# Nanobody substitutions against GcvH

The target was glycine cleavage system protein GcvH from a Clostridiaceae bacterium.

Target sequence: MAIVKEDLLYTRSHEWVRFADGLATIGITDYARNELGELVFAEAVSSGRRVVPGQSVGAIESVKVAADILSPLTGEIVESRTEIGDELDQLTADPYAVWFVVIRPDHLSELDDLMDAAAYEDFCASEG

Starting nanobody, numbered sequentially along the chain: QVQLVESGGGLVQAGGSLRLSCAASGRTDIISRMGWFRQAPGKERESVAAIYLYLRSPHYADSVKGRFTISRDNSKNTVYLQMNSLKPEDTAVYYCAAILPAKFREAGEYDYWGQGTQVTVSS

Predicted starting complex, target first:
Amino acid sequence: MAIVKEDLLYTRSHEWVRFADGLATIGITDYARNELGELVFAEAVSSGRRVVPGQSVGAIESVKVAADILSPLTGEIVESRTEIGDELDQLTADPYAVWFVVIRPDHLSELDDLMDAAAYEDFCASEG
Amino acid sequence: QVQLVESGGGLVQAGGSLRLSCAASGRTDIISRMGWFRQAPGKERESVAAIYLYLRSPHYADSVKGRFTISRDNSKNTVYLQMNSLKPEDTAVYYCAAILPAKFREAGEYDYWGQGTQVTVSS
Repeated sequence: MAIVKEDLLYTRSHEWVRFADGLATIGITDYARNELGELVFAEAVSSGRRVVPGQSVGAIESVKVAADILSPLTGEIVESRTEIGDELDQLTADPYAVWFVVIRPDHLSELDDLMDAAAYEDFCASEG
Repeated sequence: QVQLVESGGGLVQAGGSLRLSCAASGRTDIISRMGWFRQAPGKERESVAAIYLYLRSPHYADSVKGRFTISRDNSKNTVYLQMNSLKPEDTAVYYCAAILPAKFREAGEYDYWGQGTQVTVSS
């Protein structure tokens, strides 16, 4: 049973977003972690890079499945979790504790397009 | 749409070096990963090397580790494969491939492919 945190925002591509102090922290949801299975690779895009919605901010792979971590926002990556490739066990245990990047958004209105926890739970239930 | 064009193939003696190029055009701003594959006559196509365009860690097949290096020049939308210490077993058509960002897909699946470039390594 996938865990959904009440105080986060969510994307249709299964990223969680924590917005605080003008910054957006991005990771993968427990649903996404369950879909991947046994993880073998993760890496976050370096800080200083600018992104728009739909661009990759990192990658994660299991034996069978590969996934990009997609930015929901236009902005600059101001922090990157460069050690994430050494933390696959921690990422498996709690994907909400192991973020990929922190983005400084250019347009806060882009957050309005994201789902709250209840909407995300409904979305996951409708995806089979 | 993305188009990929390989170049740099040719005939080289064993022990020699060759550098392949893959130039991408079209919607290149959204490519997340590019890779090189090869196919020898009568064999299945196999992965050789791959790189996420915005990450540091390239991937290599065991058979080419230490001899081949994948790199990128994002200003030219081009990925390179530097092939050193070539062996006759490296003879194949080399294909460039690219993938757009996506959630869950099978590892090794690529969306766009070039036409290929022949590499022949003589004894």

All structures and binding effects were predicted from computer models of the interface, not measured.

## Ser57Asn

Ser57Asn left the prediction essentially unchanged, and the starting nanobody remained the parent sequence. In CDR2, serine had touched target Phe41 and hydrogen-bonded to target Glu43. Asparagine kept the bonds but leaned against Glu43 instead of Phe41, while binder Tyr54 gained contact with target Ser56, apparently an even exchange.

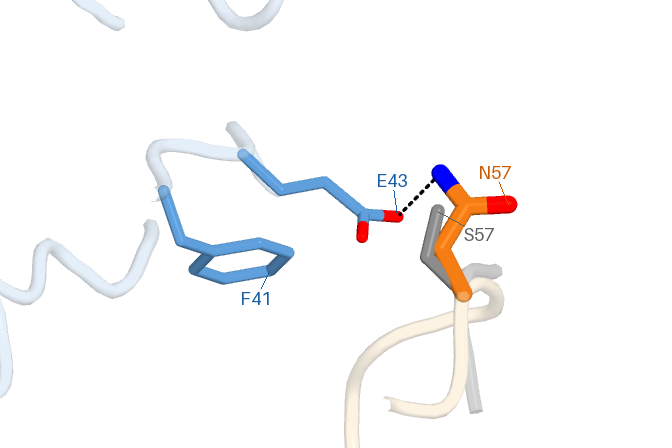
Ser57Asn beside target Phe41 and Glu43, with the old side chain gray, the new one orange and target residues blue. Each close-up shows one of several predicted models, with close polar atoms joined by dashes; the text goes by what most predictions agree on, which may be fewer bonds.

## Leu55Phe and Ser57Gly

With Leu55Phe and Ser57Gly, the modelled interface deteriorated sharply, and no reliable binding arrangement emerged. CDR2's Leu55 had rested against target Phe41, Glu43, Ala44 and Val45. A rigid ring may have fitted poorly there, or glycine may have loosened the loop; the effects were not separated.

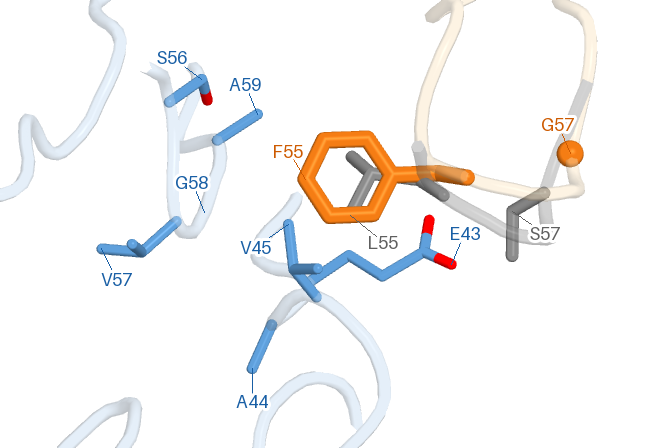
Leu55Phe and Ser57Gly near target Glu43, Ala44, Val45 and Ala59.

## Tyr54Asp and Arg56Tyr

The design combining Tyr54Asp and Arg56Tyr came out far behind in the prediction and could not be placed reliably. In CDR2, Tyr54 had lain against target Arg49, and the Arg56 backbone had bonded to target Glu43. The pair added net negative charge against an acidic target, one possible cause.

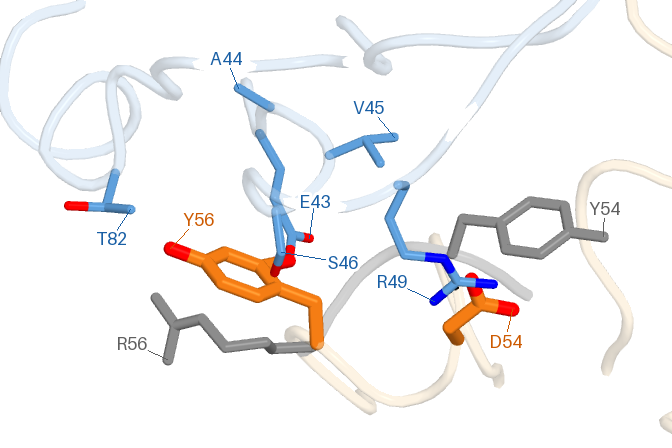
Tyr54Asp and Arg56Tyr near target Glu43, Ser46 and Arg49.

## Arg56His and Pro101Asn

Arg56His with Pro101Asn produced a large predicted gain and became the parent sequence. Histidine preserved the backbone bond to target Glu43. In CDR3, proline had touched only target Asp68, whereas asparagine also reached target Leu70 and hydrogen-bonded to the backbone of target Gly54. Its amide offered bonding that proline could not, a plausible benefit, although neither substitution was tested alone.

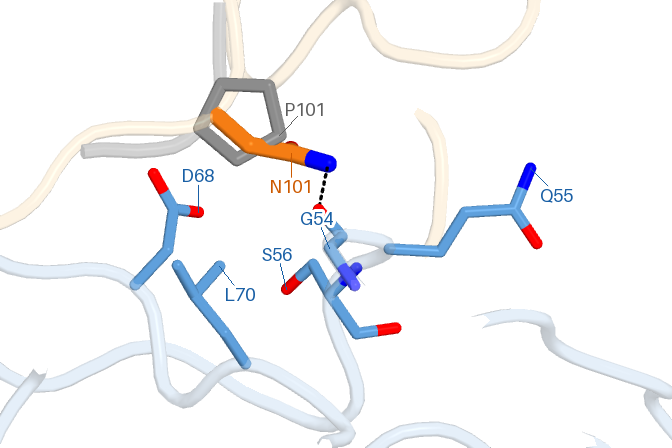
Pro101Asn among target Gly54, Asp68 and Leu70.

## Tyr54Ile

Tyr54Ile was expected to reduce affinity and was not kept. Isoleucine retained the contact with target Arg49 and added target Val45 and Ser56, while binder Phe104 gained a backbone bond to target Ala66. These additions did not explain the loss, though a flat aromatic ring may suit the arginine better than a branched chain.

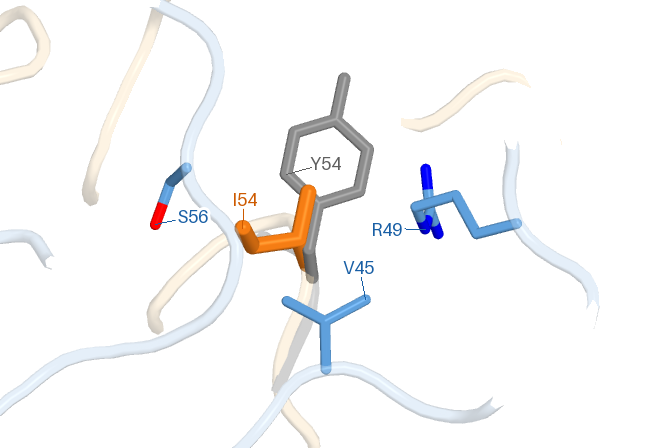
Tyr54Ile beside target Val45, Arg49 and Ser56.

## Tyr52Asp and Ser57Val

A large predicted loss followed Tyr52Asp and Ser57Val, leaving the binding geometry uncertain. CDR2's Tyr52 had covered target Phe41, Ala59 and Glu61 and hydrogen-bonded to that glutamate. Aspartate could repel Glu61, while valine lacked the serine hydroxyl that had bonded to target Glu43. Either could have contributed.

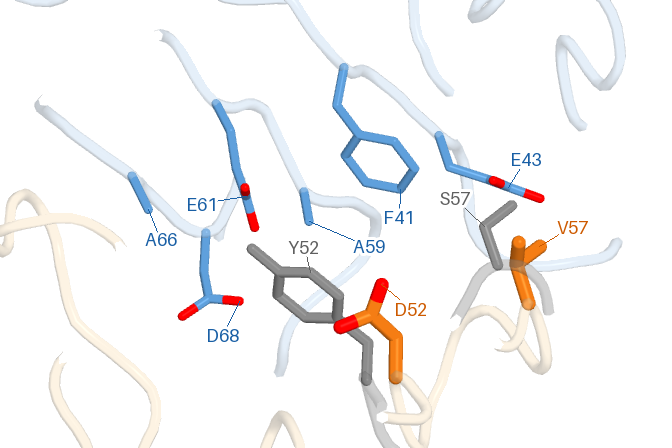
Tyr52Asp and Ser57Val near target Phe41, Glu43, Ala59 and Glu61.

## Ala102Gly and Phe104Arg

Ala102Gly and Phe104Arg together came out far behind in the prediction. CDR3's Phe104 had nestled among target His14, Ala32, Glu35, Leu36, Val65 and Ala67. Arginine kept only Ala67 and bonded to the backbone of target Ser13. Glycine still bonded to target Asp68, but the main-chain pairing disappeared. Binder Asn101 lost target Leu70 and binder Lys103 lost its packing against Ser13, suggesting a wider disturbance of the loop.

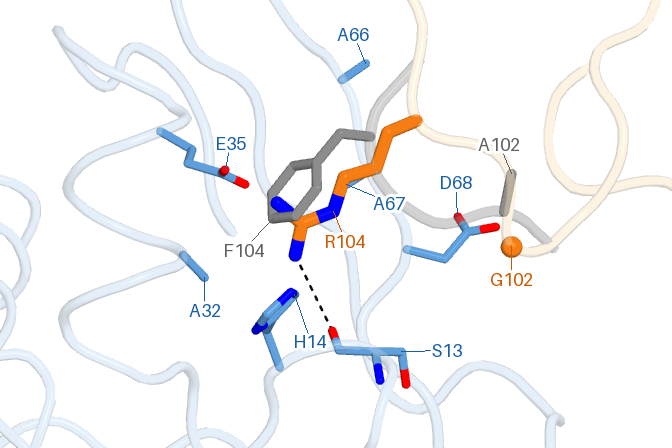
Ala102Gly and Phe104Arg near target Ser13, His14, Ala67 and Asp68.

## Asp29Phe and Ser32Gln

The modelled interface deteriorated greatly with Asp29Phe and Ser32Gln, and no dependable complex resulted. In CDR1, the Asp29 backbone had bonded to target Gln55, and Ser32 to target Asp68. Both replacements were larger, so crowding was possible, but neither could be singled out.

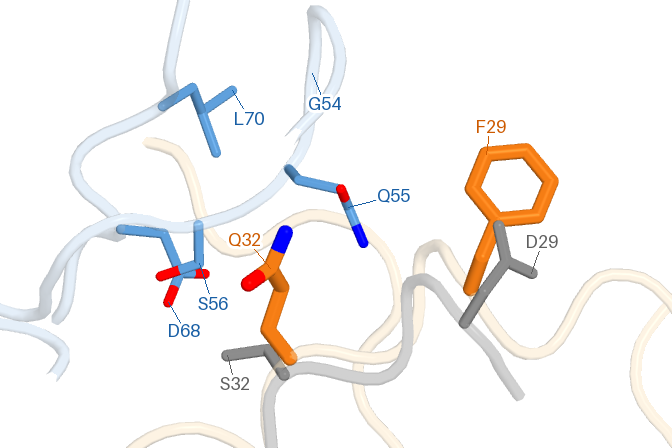
Asp29Phe and Ser32Gln near target Gln55, Asp68 and Leu70.

## Tyr52Lys

Tyr52Lys alone was expected to reduce affinity greatly, and its placement was unresolved. Lysine could in principle pair with target Glu61, but a flexible cation apparently could not replace the tyrosine's combination of a ring against target Phe41 and Ala59 and a precisely positioned hydroxyl.

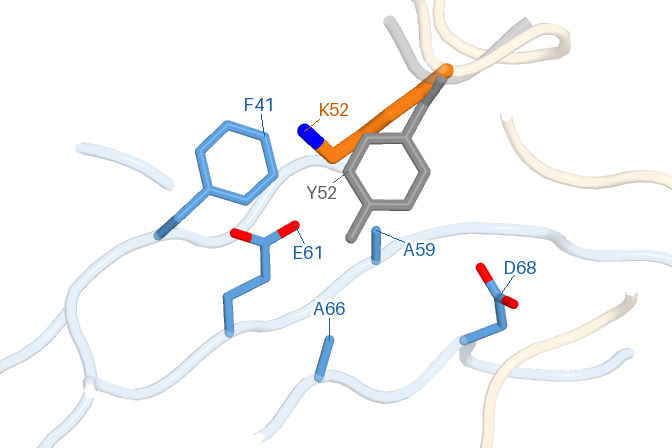
Tyr52Lys near target Phe41, Ala59 and Glu61.

## Leu55Trp and Glu106Asn

Leu55Trp with Glu106Asn gave a large predicted loss and no trustworthy orientation. In this parent sequence, Leu55 fitted against target Phe41, Glu43, Val45 and Ala59, whereas CDR3's Glu106 only grazed target Lys64. Tryptophan's bulk was the likelier problem, although the pairing left this unproven.

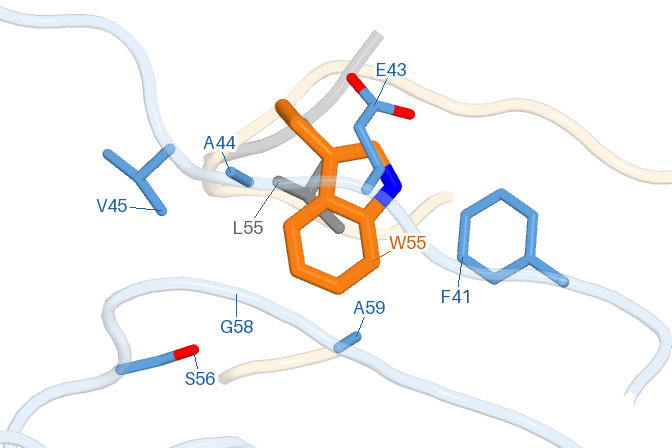
Leu55Trp, laid onto the earlier design's pose, near target Phe41, Glu43, Val45 and Ala59.

## Ser32Lys and Tyr54Glu

The design carrying Ser32Lys and Tyr54Glu fell far behind in the prediction, without a convincing binding mode. Serine had bonded to target Asp68, and tyrosine had leaned on target Arg49. Each replacement offered a charge opposite to its neighbour's, but charge matching evidently could not guarantee a fit.

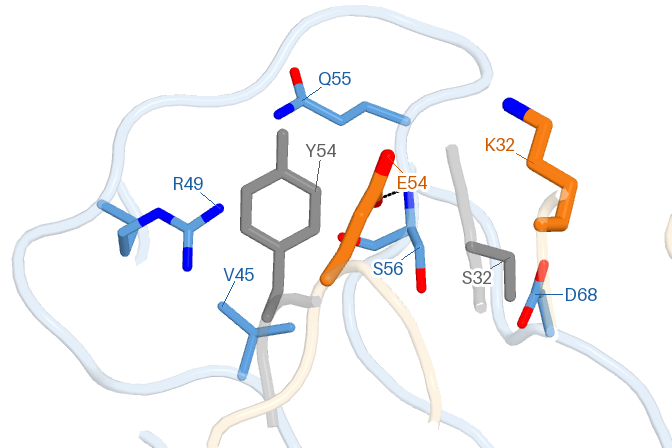
Ser32Lys and Tyr54Glu near target Arg49, Gln55 and Asp68.

## Tyr54Asn and Leu55Gly

For Tyr54Asn and Leu55Gly, the predicted loss was again large and the docking uncertain. The pair removed both the ring beside target Arg49 and the leucine against target Phe41 and Val45, probably stripping too much packing surface from CDR2.

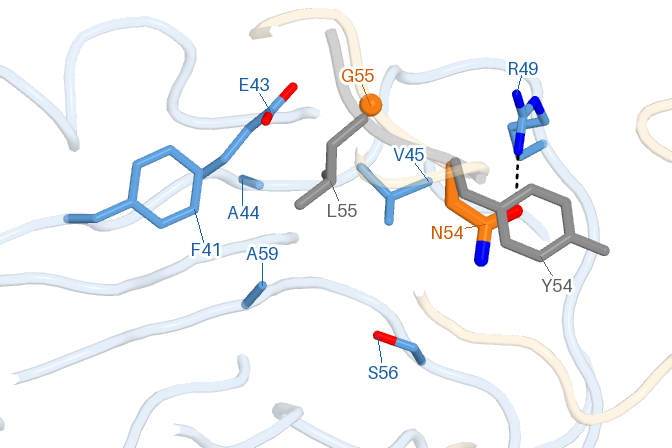
Tyr54Asn and Leu55Gly near target Phe41, Val45, Arg49 and Ala59.

## Tyr54Glu and Ala102Asp

Tyr54Glu with Ala102Asp came out behind in the prediction. Glutamate replaced the ring's contact with a salt bridge to target Arg49. Aspartate, however, held no lasting contact where the alanine backbone had bonded to target Asp68. Repulsion between the aspartates was plausible, but the lost tyrosine may also have mattered.

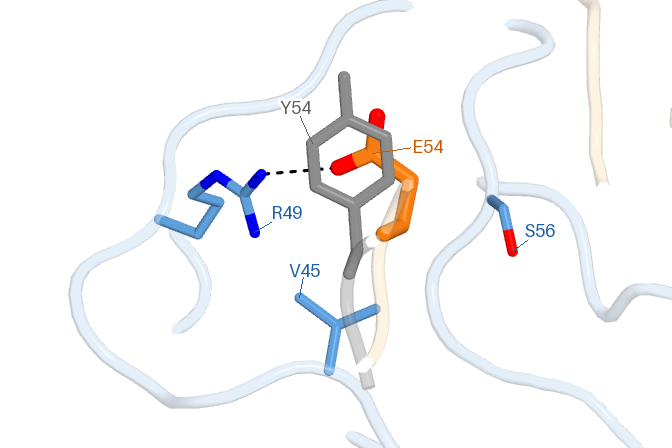
Tyr54Glu beside target Val45, Arg49 and Ser56.

## Asp29Asn and Tyr52Met

Asp29Asn and Tyr52Met were expected to reduce affinity substantially, and the nanobody found no well-defined position. Asparagine could in principle preserve the backbone bond to target Gln55. Methionine lacked both the ring and the hydroxyl that had engaged target Phe41 and Glu61, making it the likelier, though not isolated, cause.

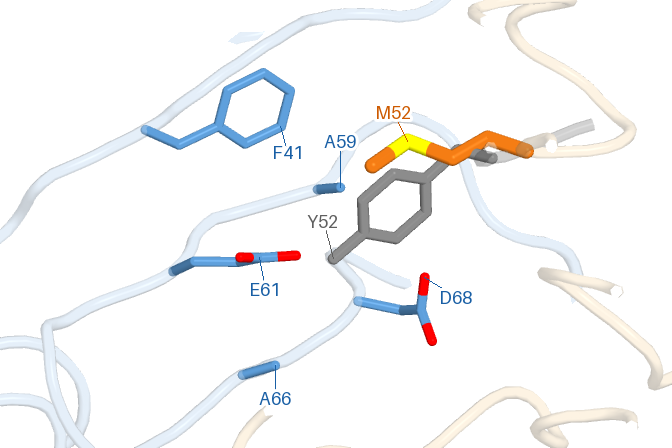
Tyr52Met near target Phe41, Ala59 and Glu61.

## Phe104Arg

With Phe104Arg alone, the modelled interface deteriorated severely. Arginine formed a salt bridge to target Glu35 but, of the phenylalanine's packing partners, retained only Ala67. Binder Tyr54 shifted from target Arg49 to Ser56 and Asp68, binder Asn101 lost target Leu70, and binder Ala102 lost its main-chain pairing with Asp68. The ring thus appeared to anchor the interface in a largely nonpolar pocket.

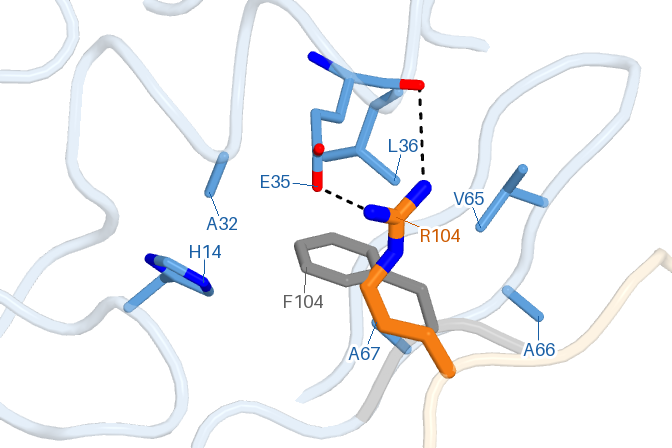
Phe104Arg among target His14, Ala32, Glu35, Leu36, Val65 and Ala67.

## Tyr52Phe

Tyr52Phe caused a large predicted loss, with no credible complex. The ring that had met target Phe41 and Ala59 remained, and only the hydroxyl was removed. This pointed to the hydrogen bond with target Glu61 as important, consistent with every other replacement at binder position 52.

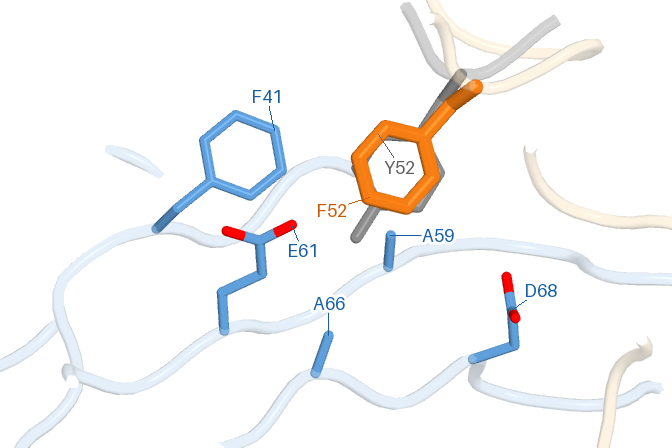
Tyr52Phe near target Phe41, Ala59 and Glu61.

## Ala107Leu

The modelled interface improved with Ala107Leu, which was carried into the parent sequence. In CDR3, alanine had touched only target Lys64 and paired with its backbone. Leucine preserved both interactions and extended to target Glu61, Val65 and Ala66, probably covering surface that a methyl group had left open. Binder Phe104 lost contact with Val65 but gained a backbone bond to Ala66.

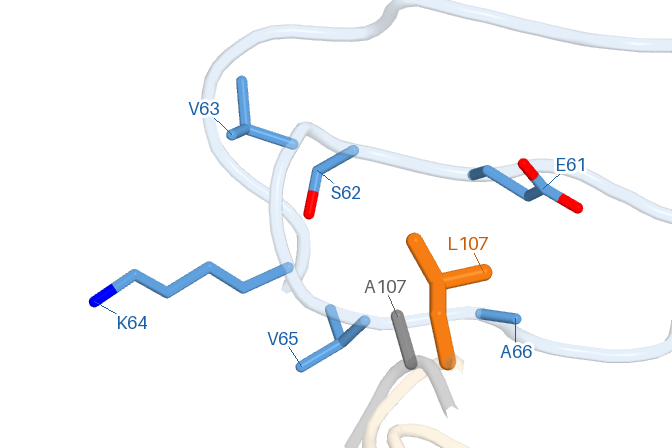
Ala107Leu beside target Glu61, Lys64, Val65 and Ala66.

## Pro58Ala and Lys103Leu

Pro58Ala with Lys103Leu came out ahead in the prediction, and both were kept. Binder position 58, in CDR2, had no persistent target contact before or after. In CDR3, Lys103 had formed a salt bridge to target Glu15 and bonded to the backbones of target Ser13 and Asp68; leucine retained only the packing against Ser13. The contacts did not explain the gain, and neither substitution could be credited alone.

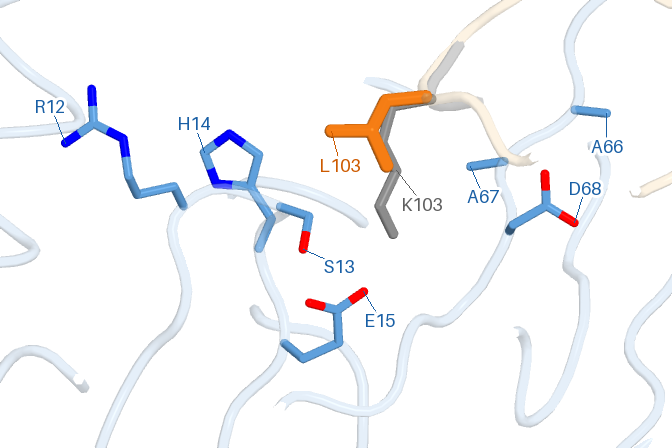
Lys103Leu near target Ser13, His14, Glu15 and Asp68.

## What the predictions favored

The best design carried Arg56His, Pro58Ala, Pro101Asn, Lys103Leu and Ala107Leu. It came out far ahead of the starting nanobody in the prediction, with a confidently modelled interface.

Final sequence: QVQLVESGGGLVQAGGSLRLSCAASGRTDIISRMGWFRQAPGKERESVAAIYLYLHSAHYADSVKGRFTISRDNSKNTVYLQMNSLKPEDTAVYYCAAILNALFRELGEYDYWGQGTQVTVSS

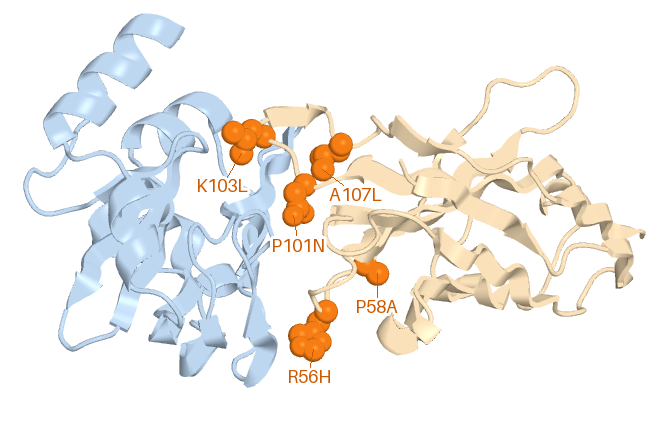
The final complex, with the target pale blue, the binder pale orange and side chains differing from the start as orange spheres.

The predictions favored two aromatic anchors on the binder: Tyr52, with its hydroxyl bonded to target Glu61, and Phe104, in the pocket around target His14, Leu36 and Ala67. Around them, the preferred CDR2 had an aromatic Tyr54 against target Arg49, a medium-sized nonpolar Leu55 beside target Val45, and serine or asparagine at 57 bonding to target Glu43.

In CDR3, the models favored backbone bonds from binder residues 102, 104, 105 and 107 to target Lys64, Ala66 and Asp68, with leucine at 107 extending the packing. Asn101, reaching target Gly54, was favored together with His56, and Leu103 together with Ala58.

The predictions argued against removing the Tyr52 hydroxyl or trading either anchor for a charge, even near an oppositely charged target residue. Enlarging binder Ser32, replacing Leu55 with a ring or glycine, and putting glycine or aspartate at 102 also accompanied predicted losses, though only in paired substitutions.